Designing a minibinder against a YceI-like protein

The surface that the binder covers is a mix of strands, loops and a short stretch of helix, with both oily and polar side chains. It belongs to the target, a lipid/polyisoprenoid-binding YceI-like domain-containing protein from Symbiobacterium.

Target sequence: MSLALVALLAAGCARGAAQPPVEPQPAAETGTAPAAAEDSTSAGVDGTAYYVDTAQSQASYAVDETFLGQRLDVTAVGRTSALSGAIVLQDGVIQPSTVEVDLTTLRSDQSRRDNQVQRVLDTRNHPKAVFRIQGAEGDPVLTEGQEVPIRLTGTMTIKGVDRPLTFEGTAKLTGGVLTLTAQTTFAMTDFGVDPPNIANFVAVEDEVTVSVTFVGQAQS

The starting binder, a helical design of 66 residues: MKKLEDMTKEEAIMAYSDLLFEYADKHNDTKGLIDRHYGFLDYQEENPDATIDDYIREIKAVRRLL

Folding the sequences together gives this model.
Amino acid sequence: MSLALVALLAAGCARGAAQPPVEPQPAAETGTAPAAAEDSTSAGVDGTAYYVDTAQSQASYAVDETFLGQRLDVTAVGRTSALSGAIVLQDGVIQPSTVEVDLTTLRSDQSRRDNQVQRVLDTRNHPKAVFRIQGAEGDPVLTEGQEVPIRLTGTMTIKGVDRPLTFEGTAKLTGGVLTLTAQTTFAMTDFGVDPPNIANFVAVEDEVTVSVTFVGQAQS
Amino acid sequence: MKKLEDMTKEEAIMAYSDLLFEYADKHNDTKGLIDRHYGFLDYQEENPDATIDDYIREIKAVRRLL
Repeated sequence: MSLALVALLAAGCARGAAQPPVEPQPAAETGTAPAAAEDSTSAGVDGTAYYVDTAQSQASYAVDETFLGQRLDVTAVGRTSALSGAIVLQDGVIQPSTVEVDLTTLRSDQSRRDNQVQRVLDTRNHPKAVFRIQGAEGDPVLTEGQEVPIRLTGTMTIKGVDRPLTFEGTAKLTGGVLTLTAQTTFAMTDFGVDPPNIANFVAVEDEVTVSVTFVGQAQS
Repeated sequence: MKKLEDMTKEEAIMAYSDLLFEYADKHNDTKGLIDRHYGFLDYQEENPDATIDDYIREIKAVRRLL
């Protein structure tokens, strides 16, 4: 069966098959700490842990794609709510913490793009992105009800490669709920991830923007 | 316009993309255009030994559907 015939028949929708929807990540992991999350409350940490609420949290990537020498330029966006872990505060100051993302659950508007994402990230062998938070620059104090600018520093592990990253955004602590929205930009090749590039046929830019909305519930 | 049998593999790949754009424009289908480009990327990765004749066969198949 030729590739062209399959592609055109699928595009024609003559078979009545719907495009697979991008399934939202189920919220089945509701604030339950994974086994690794106990380290955020272990030995010598006297803070309050704010555990991921997957129903309200999201991680996403955005990367530019070009087709046929920039005849078509689009921004590809993939999303997941499959975050886990916690952010620890002590006296309103962000402490060392760990947040993870299950990369196998990333979905965009194109299922074939999602397949390529799984391959280049090698999620079979490296299913998670792990961000080990060291803290926020300058140790800003999260005052109740105030939105505070933050530069969240730490070490990101993707595809088994560790790199320092800084997420820039805001955090707000209200009534036992920590909300943090932030983003960072990096080169995929820093993590040994090679964007697809077939001459002018398809080119995925190396620079990716990762955005996170973390909503955490207090458990101490 | 270069004849199919005179194309390099790279020229054939670009000709295939151009046909995908022509088909998508005729049918107002940008989402399908992106899907088919990724589909051809998968084909190339799964078939590293694909020949120029294989690519020419794919081009001819698309042309018959225009």

All structures and effects on binding described here are computed predictions, not laboratory measurements. Each variant makes a few swaps in the template, the best design so far, and is ranked against it.

How does a variant with K31E, Y38F and E58F compare with the starting design? It ranks lower. The swaps reverse a charge and remove a hydroxyl on the binder's second helix, and replace an acid with an aromatic ring on its third. Neither design can be placed reliably on the target, so contacts cannot explain the result.

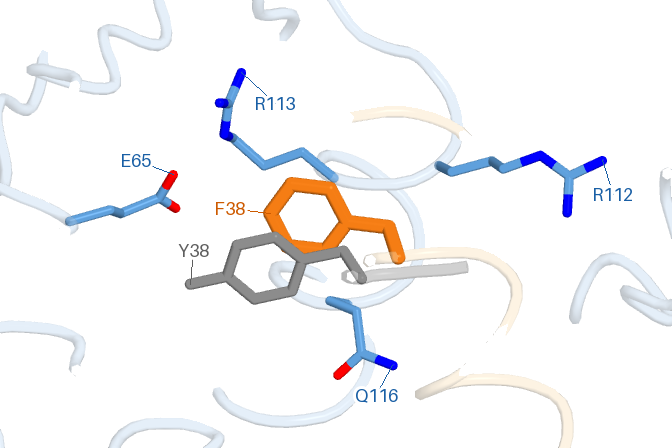
Y38F near target Glu65, Arg112, Arg113 and Gln116, with the old binder overlaid on the new pose, the old side chain gray, the new one orange and target residues blue. Here and below, any dashes link polar atoms that lie close in one sampled model; the text goes by what most predictions agree on, which may be fewer bonds.

What happens with F21L and K31R? This variant also ranks lower. Leucine replaces a ring on the first helix, while arginine keeps the positive charge on the second. The binder's placement remains too uncertain to suggest a cause.

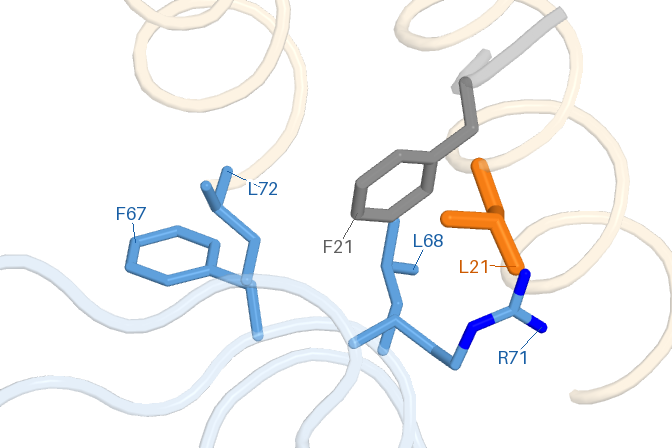
F21L beside target Phe67, Leu68, Arg71 and Leu72.

Where do G39L and E45P, both on the second helix, leave the design? They leave it lower in the ranking. Leucine adds bulk, and proline tends to disrupt helices, which may matter here, but there are no dependable contacts to support that reading.

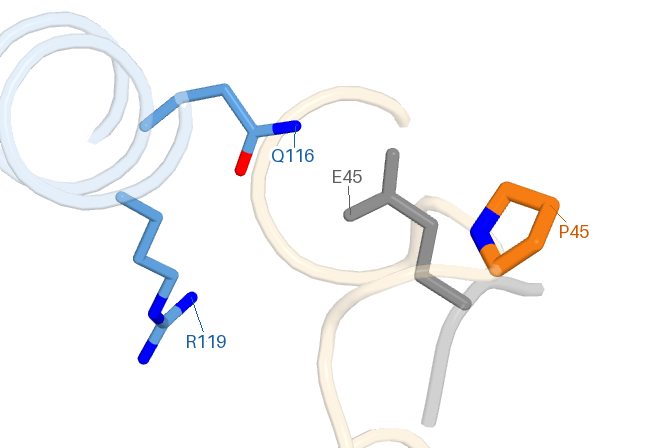
E45P with target Gln116 and Arg119.

How do M14T, L33R and V62I, one on each helix, fare together? The variant ranks lower. Two oily side chains become polar or charged, and another grows slightly. With no settled binding position, the cause stays open.

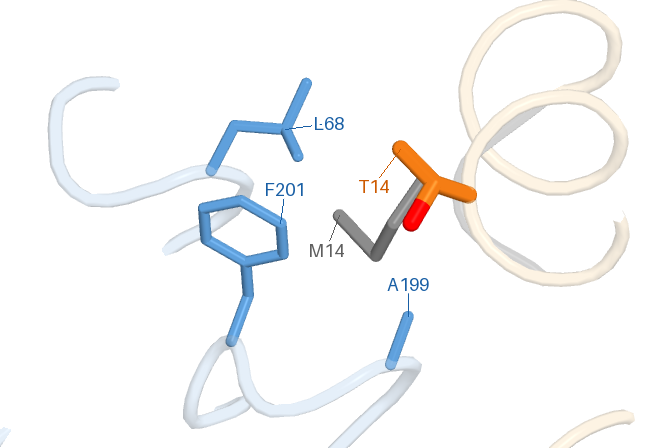
M14T near target Leu68, Ala199 and Phe201, with the old binder overlaid on the new pose.

What comes of D18Y with K31Q? The rank is again lower, and the starting design remains the template. An acid on the first helix and a base on the second both become neutral, but the model still offers no trustworthy interface to interpret.

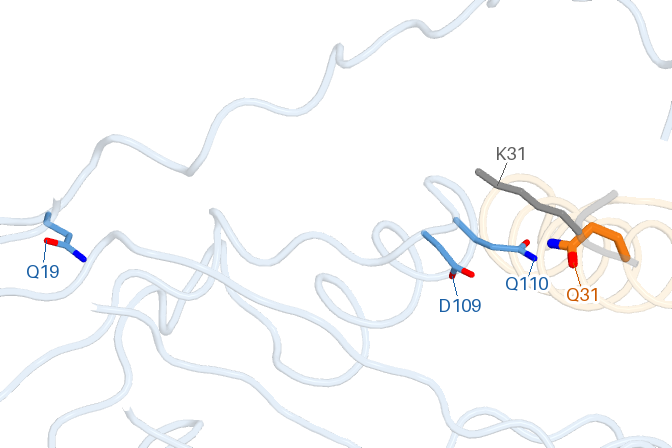
K31Q near target Asp109 and Gln110.

How does the design respond to S17G and F40L? It ranks higher, and this variant becomes the template. The binder now has a credible position on the target. Its Leu40, on the second helix, rests against target loop residues Ile198 and Phe201, while its Gly17, on the first, only grazes target Leu68 and Phe201. Smaller side chains may let the helices settle against these oily loops, though neither swap can be credited alone.

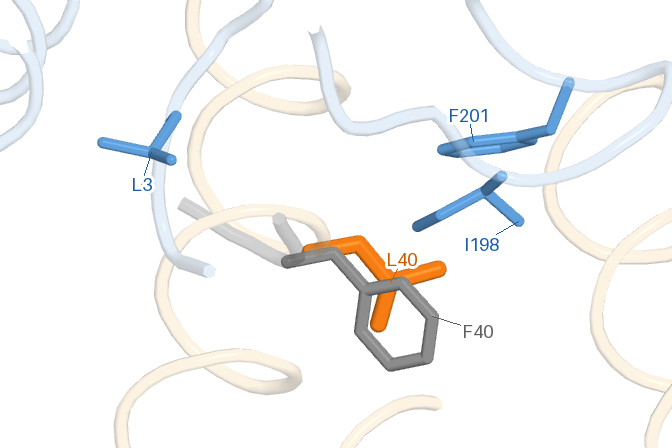
F40L with target Ile198 and Phe201.

What do G17A and F21I do on the first helix? They rank the design far lower. In the template, binder Phe21 lies against target Phe67, Leu68, Arg71 and Leu72, whereas the variant can no longer be placed with confidence. Isoleucine may be a poor substitute for the broad ring, or alanine's added methyl may crowd the approach to the target.

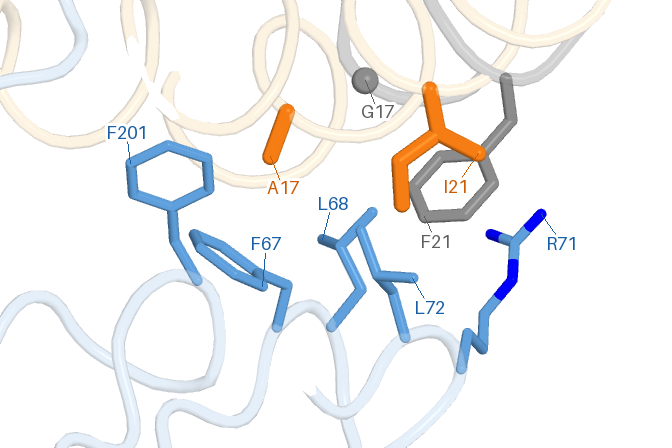
F21I and G17A among target Phe67, Leu68, Arg71, Leu72 and Phe201.

Where does a variant with Y38F and E45R stand? It ranks far lower. In the template, binder Tyr38 hydrogen-bonds to target Glu65 and also lies against target Arg112, Arg113 and Gln116, while binder Glu45 forms a salt bridge with target Arg119. Phenylalanine lacks the hydroxyl, and arginine would put like charges together. Either could explain why the variant has no reliable placement.

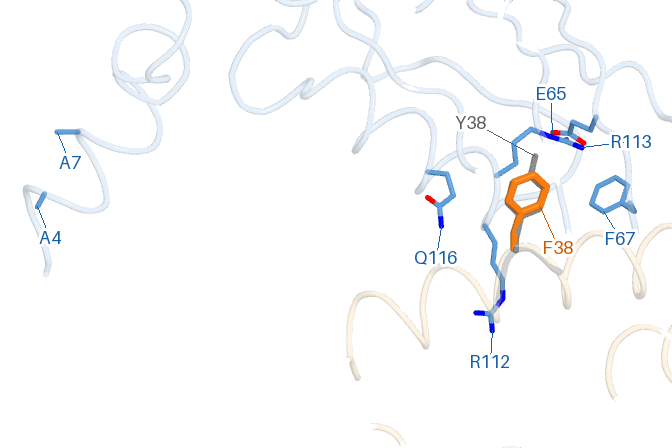
Y38F with target Glu65, Phe67, Arg112, Arg113 and Gln116.

What is the effect of F21Y with H37F? The pair ranks lower. The binder shifts, and its Tyr21 keeps only target Leu68 of the old ring's partners. Binder Phe37 adds target Leu68 and Val202 to the Phe67 and Phe201 that histidine touched, and other contacts appear too. However, binder Tyr16 and Leu20 leave target Phe201, and binder Asp25 loses its salt bridge to target Arg71. These losses may outweigh the gains.

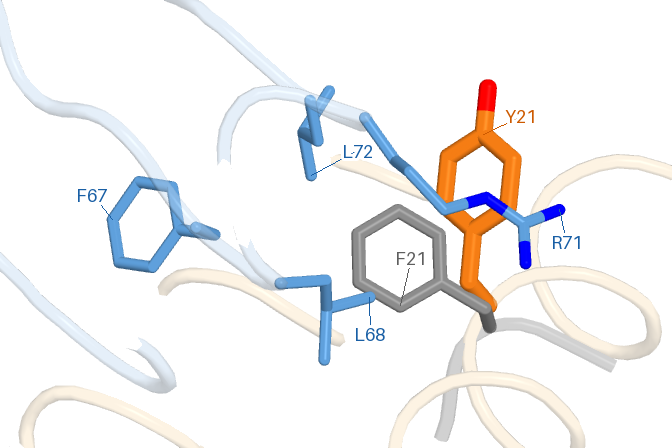
F21Y beside target Phe67, Leu68, Arg71 and Leu72.

How do I34Y and L41W fare on the second helix? They rank far lower. In the template, binder Ile34 fits against target Phe67, Val74 and Gln110, and binder Leu41 against target Asn197, Ile198 and Val202. With large rings at both positions, the binder's placement becomes uncertain, which suggests that at least one site lacks the room.

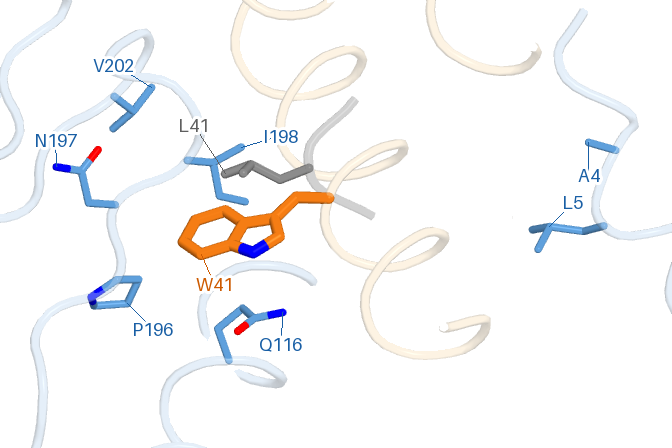
L41W near target Gln116, Pro196, Asn197, Ile198 and Val202.

What follows from D42E and E45Q? The variant ranks higher, and both swaps are carried forward. On the second helix, binder Glu42 keeps aspartate's salt bridge to target Arg112 but drops its hydrogen bond to target Gln116. Binder Gln45 trades a salt bridge with target Arg119 for hydrogen bonds to both Arg119 and Gln116. Nearby, binder Leu41 gains target Gln116 and loses Val202. An amide can both donate and accept hydrogen bonds, which may suit this polar target helix, but the swaps are not tested separately.

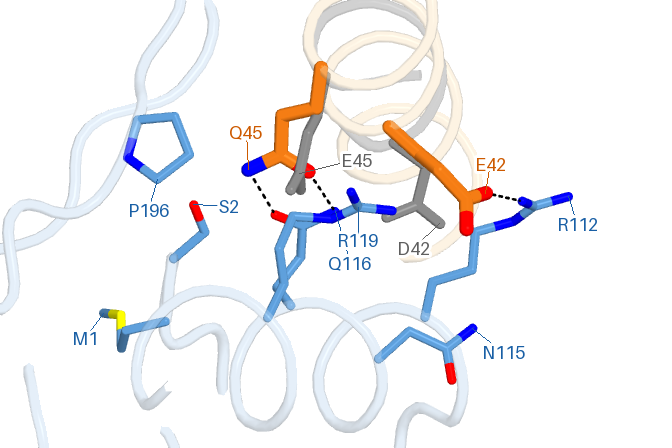
E45Q and D42E with target Arg112, Asn115, Gln116 and Arg119.

How does the combination of K31Q, H37S and E58Y compare? It ranks higher and becomes the template. Binder Lys31 made only a backbone hydrogen bond to target Gln110; glutamine keeps it and adds hydrogen bonds to target loop residues Asp109 and Gln110. Binder Ser37 touches target Phe67 and Phe201 as histidine did, and position 58 has no lasting contact before or after. As the binder shifts, its Leu33 gains target Leu72, its Met14 leaves target Leu68, and its Phe21 leaves target Phe67 and Leu72. The new hydrogen bonds plausibly help, although K31Q ranked lower alongside D18Y, so any benefit may depend on context.

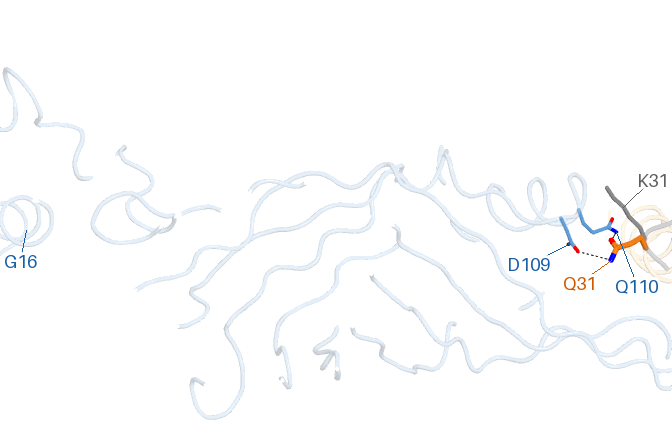
K31Q beside target Asp109 and Gln110.

What results from D35S with L41H? The rank is far lower. Binder Asp35 formed a salt bridge with target Arg112, whereas serine only brushes Arg112 and Gln110. Binder His41 retains leucine's contacts with target Gln116, Pro196 and Ile198 and adds a hydrogen bond to Gln116. The binder also moves, separating its Leu20, Ile34 and Leu40 from target Phe201, Val74 and Ile198, respectively. The added bond apparently cannot repay the lost charge pair and packing.

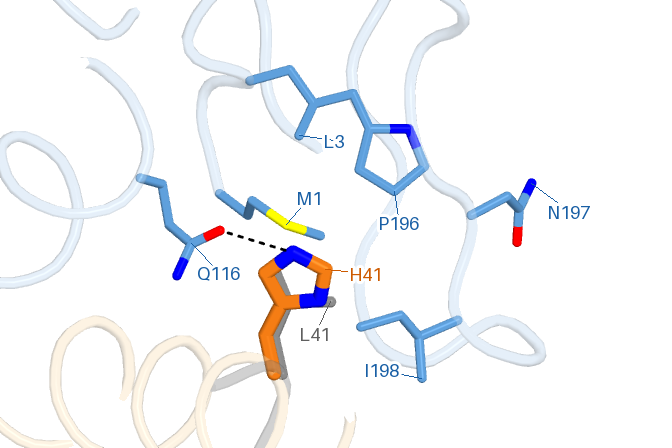
L41H with target Gln116, Pro196, Asn197 and Ile198.

Where do G39A and L41I place the design? It ranks higher, and both swaps join the template. Binder Gly39 hardly reached target Arg112, but alanine packs against it. Binder Ile41 keeps target Gln116, Pro196 and Ile198 and adds Val202. With a shift in position, binder Glu42 also lies against target Arg112. These modest changes of shape may fill gaps, and alanine may steady the helix, though their shares are unknown.

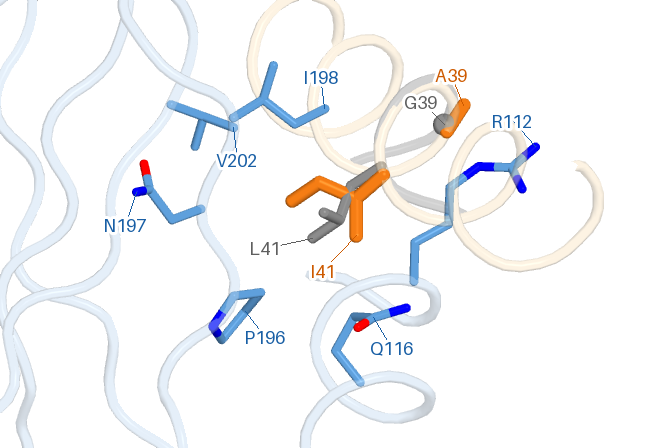
L41I and G39A among target Arg112, Gln116, Pro196, Ile198 and Val202.

What happens when D35N and E42Q turn two acids into amides? The variant ranks lower. Both salt bridges to target Arg112 disappear. Binder Asn35 hydrogen-bonds to target Gln110 and Arg112, while binder Gln42 makes only glancing contact with target Arg112 and Gln116. Binder Gln45 gains a hydrogen bond to target Arg119, yet neutral partners seem not to make up for the negative charge lost beside Arg112.

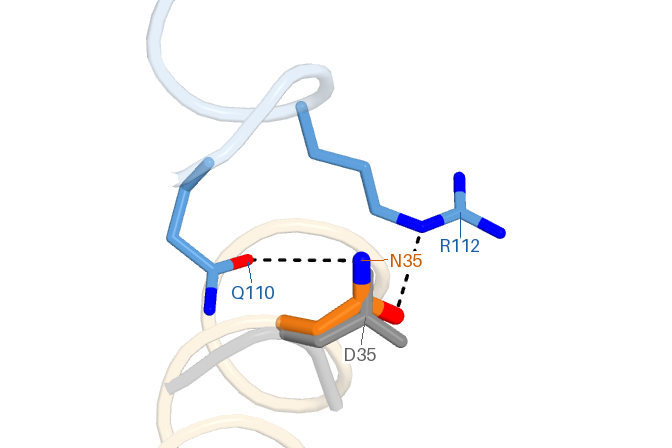
D35N with target Gln110 and Arg112.

How do L33R and E42S affect the standing? The design ranks far lower. Binder Leu33 touched target Leu68 and Leu72, but in the shifted complex arginine keeps only Leu72. Binder Ser42 hydrogen-bonds to target Gln116 and gives up glutamate's packing and salt bridge with Arg112. Binder Gln45 again gains a bond to target Arg119. A charge beside oily residues and a missing acid could both contribute to the drop.

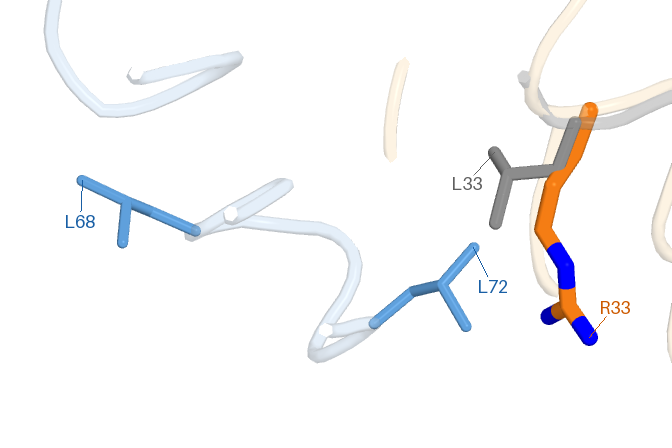
L33R beside target Leu68 and Leu72.

What is the outcome of T30L with L40W? This pair ranks far lower. Binder position 30 touches target Leu72 with either side chain. Binder Trp40 keeps target Phe201 but loses leucine's contact with Ile198, and binder Ile41 loses target Pro196. Tryptophan may be too bulky for this loop, although T30L cannot be ruled out.

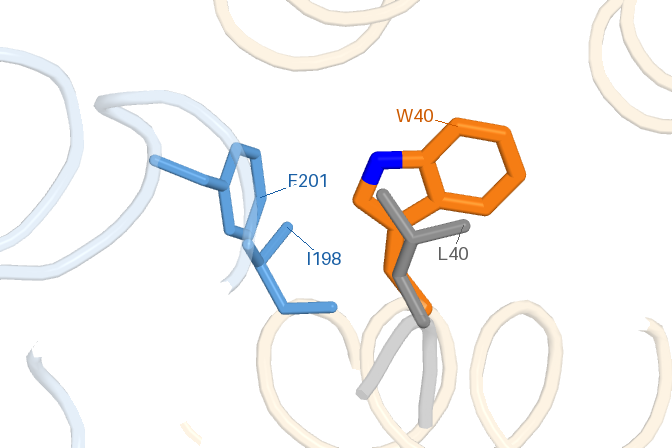
L40W with target Ile198 and Phe201.

The best design overall carries S17G, K31Q, H37S, G39A, F40L, L41I, D42E, E45Q and E58Y. It ranks far higher than the start, and its interface is predicted with confidence.

Its sequence: MKKLEDMTKEEAIMAYGDLLFEYADKHNDTQGLIDRSYALIEYQQENPDATIDDYIRYIKAVRRLL

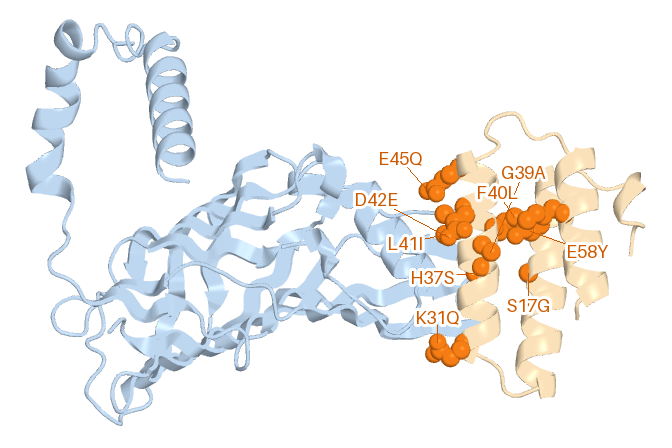
The whole final complex, with the target pale blue, the binder pale orange and side chains that differ from the start as orange spheres.

The predictions favor a binder whose second helix carries most of the interface, with medium-sized oily side chains facing the target's strands and loops. Binder Leu33 and Ile34 cover target Phe67, Leu68, Leu72 and Val74, while binder Leu40 and Ile41 cover target Pro196, Ile198, Phe201 and Val202. From the first helix, Ile13, Tyr16 and Leu20 gather around target Phe201, Phe21 rests on target Leu68 and Arg71, and Asp18 pairs with that arginine.

On the polar side, they favor acids at binder positions 35 and 42 for target Arg112, tyrosine at 38 for target Glu65, glutamine at 31 for target Asp109 and Gln110, and glutamine at 45 for target Gln116 and Arg119. Small residues at binder positions 17, 37 and 39 accompany higher ranks. The predictions disfavor variants that neutralize the two acids, replace Phe21 or Tyr38, put arginine at 33 or 45, or place large rings at 34, 40 or 41. Because every variant combines swaps, each single-position preference remains an inference.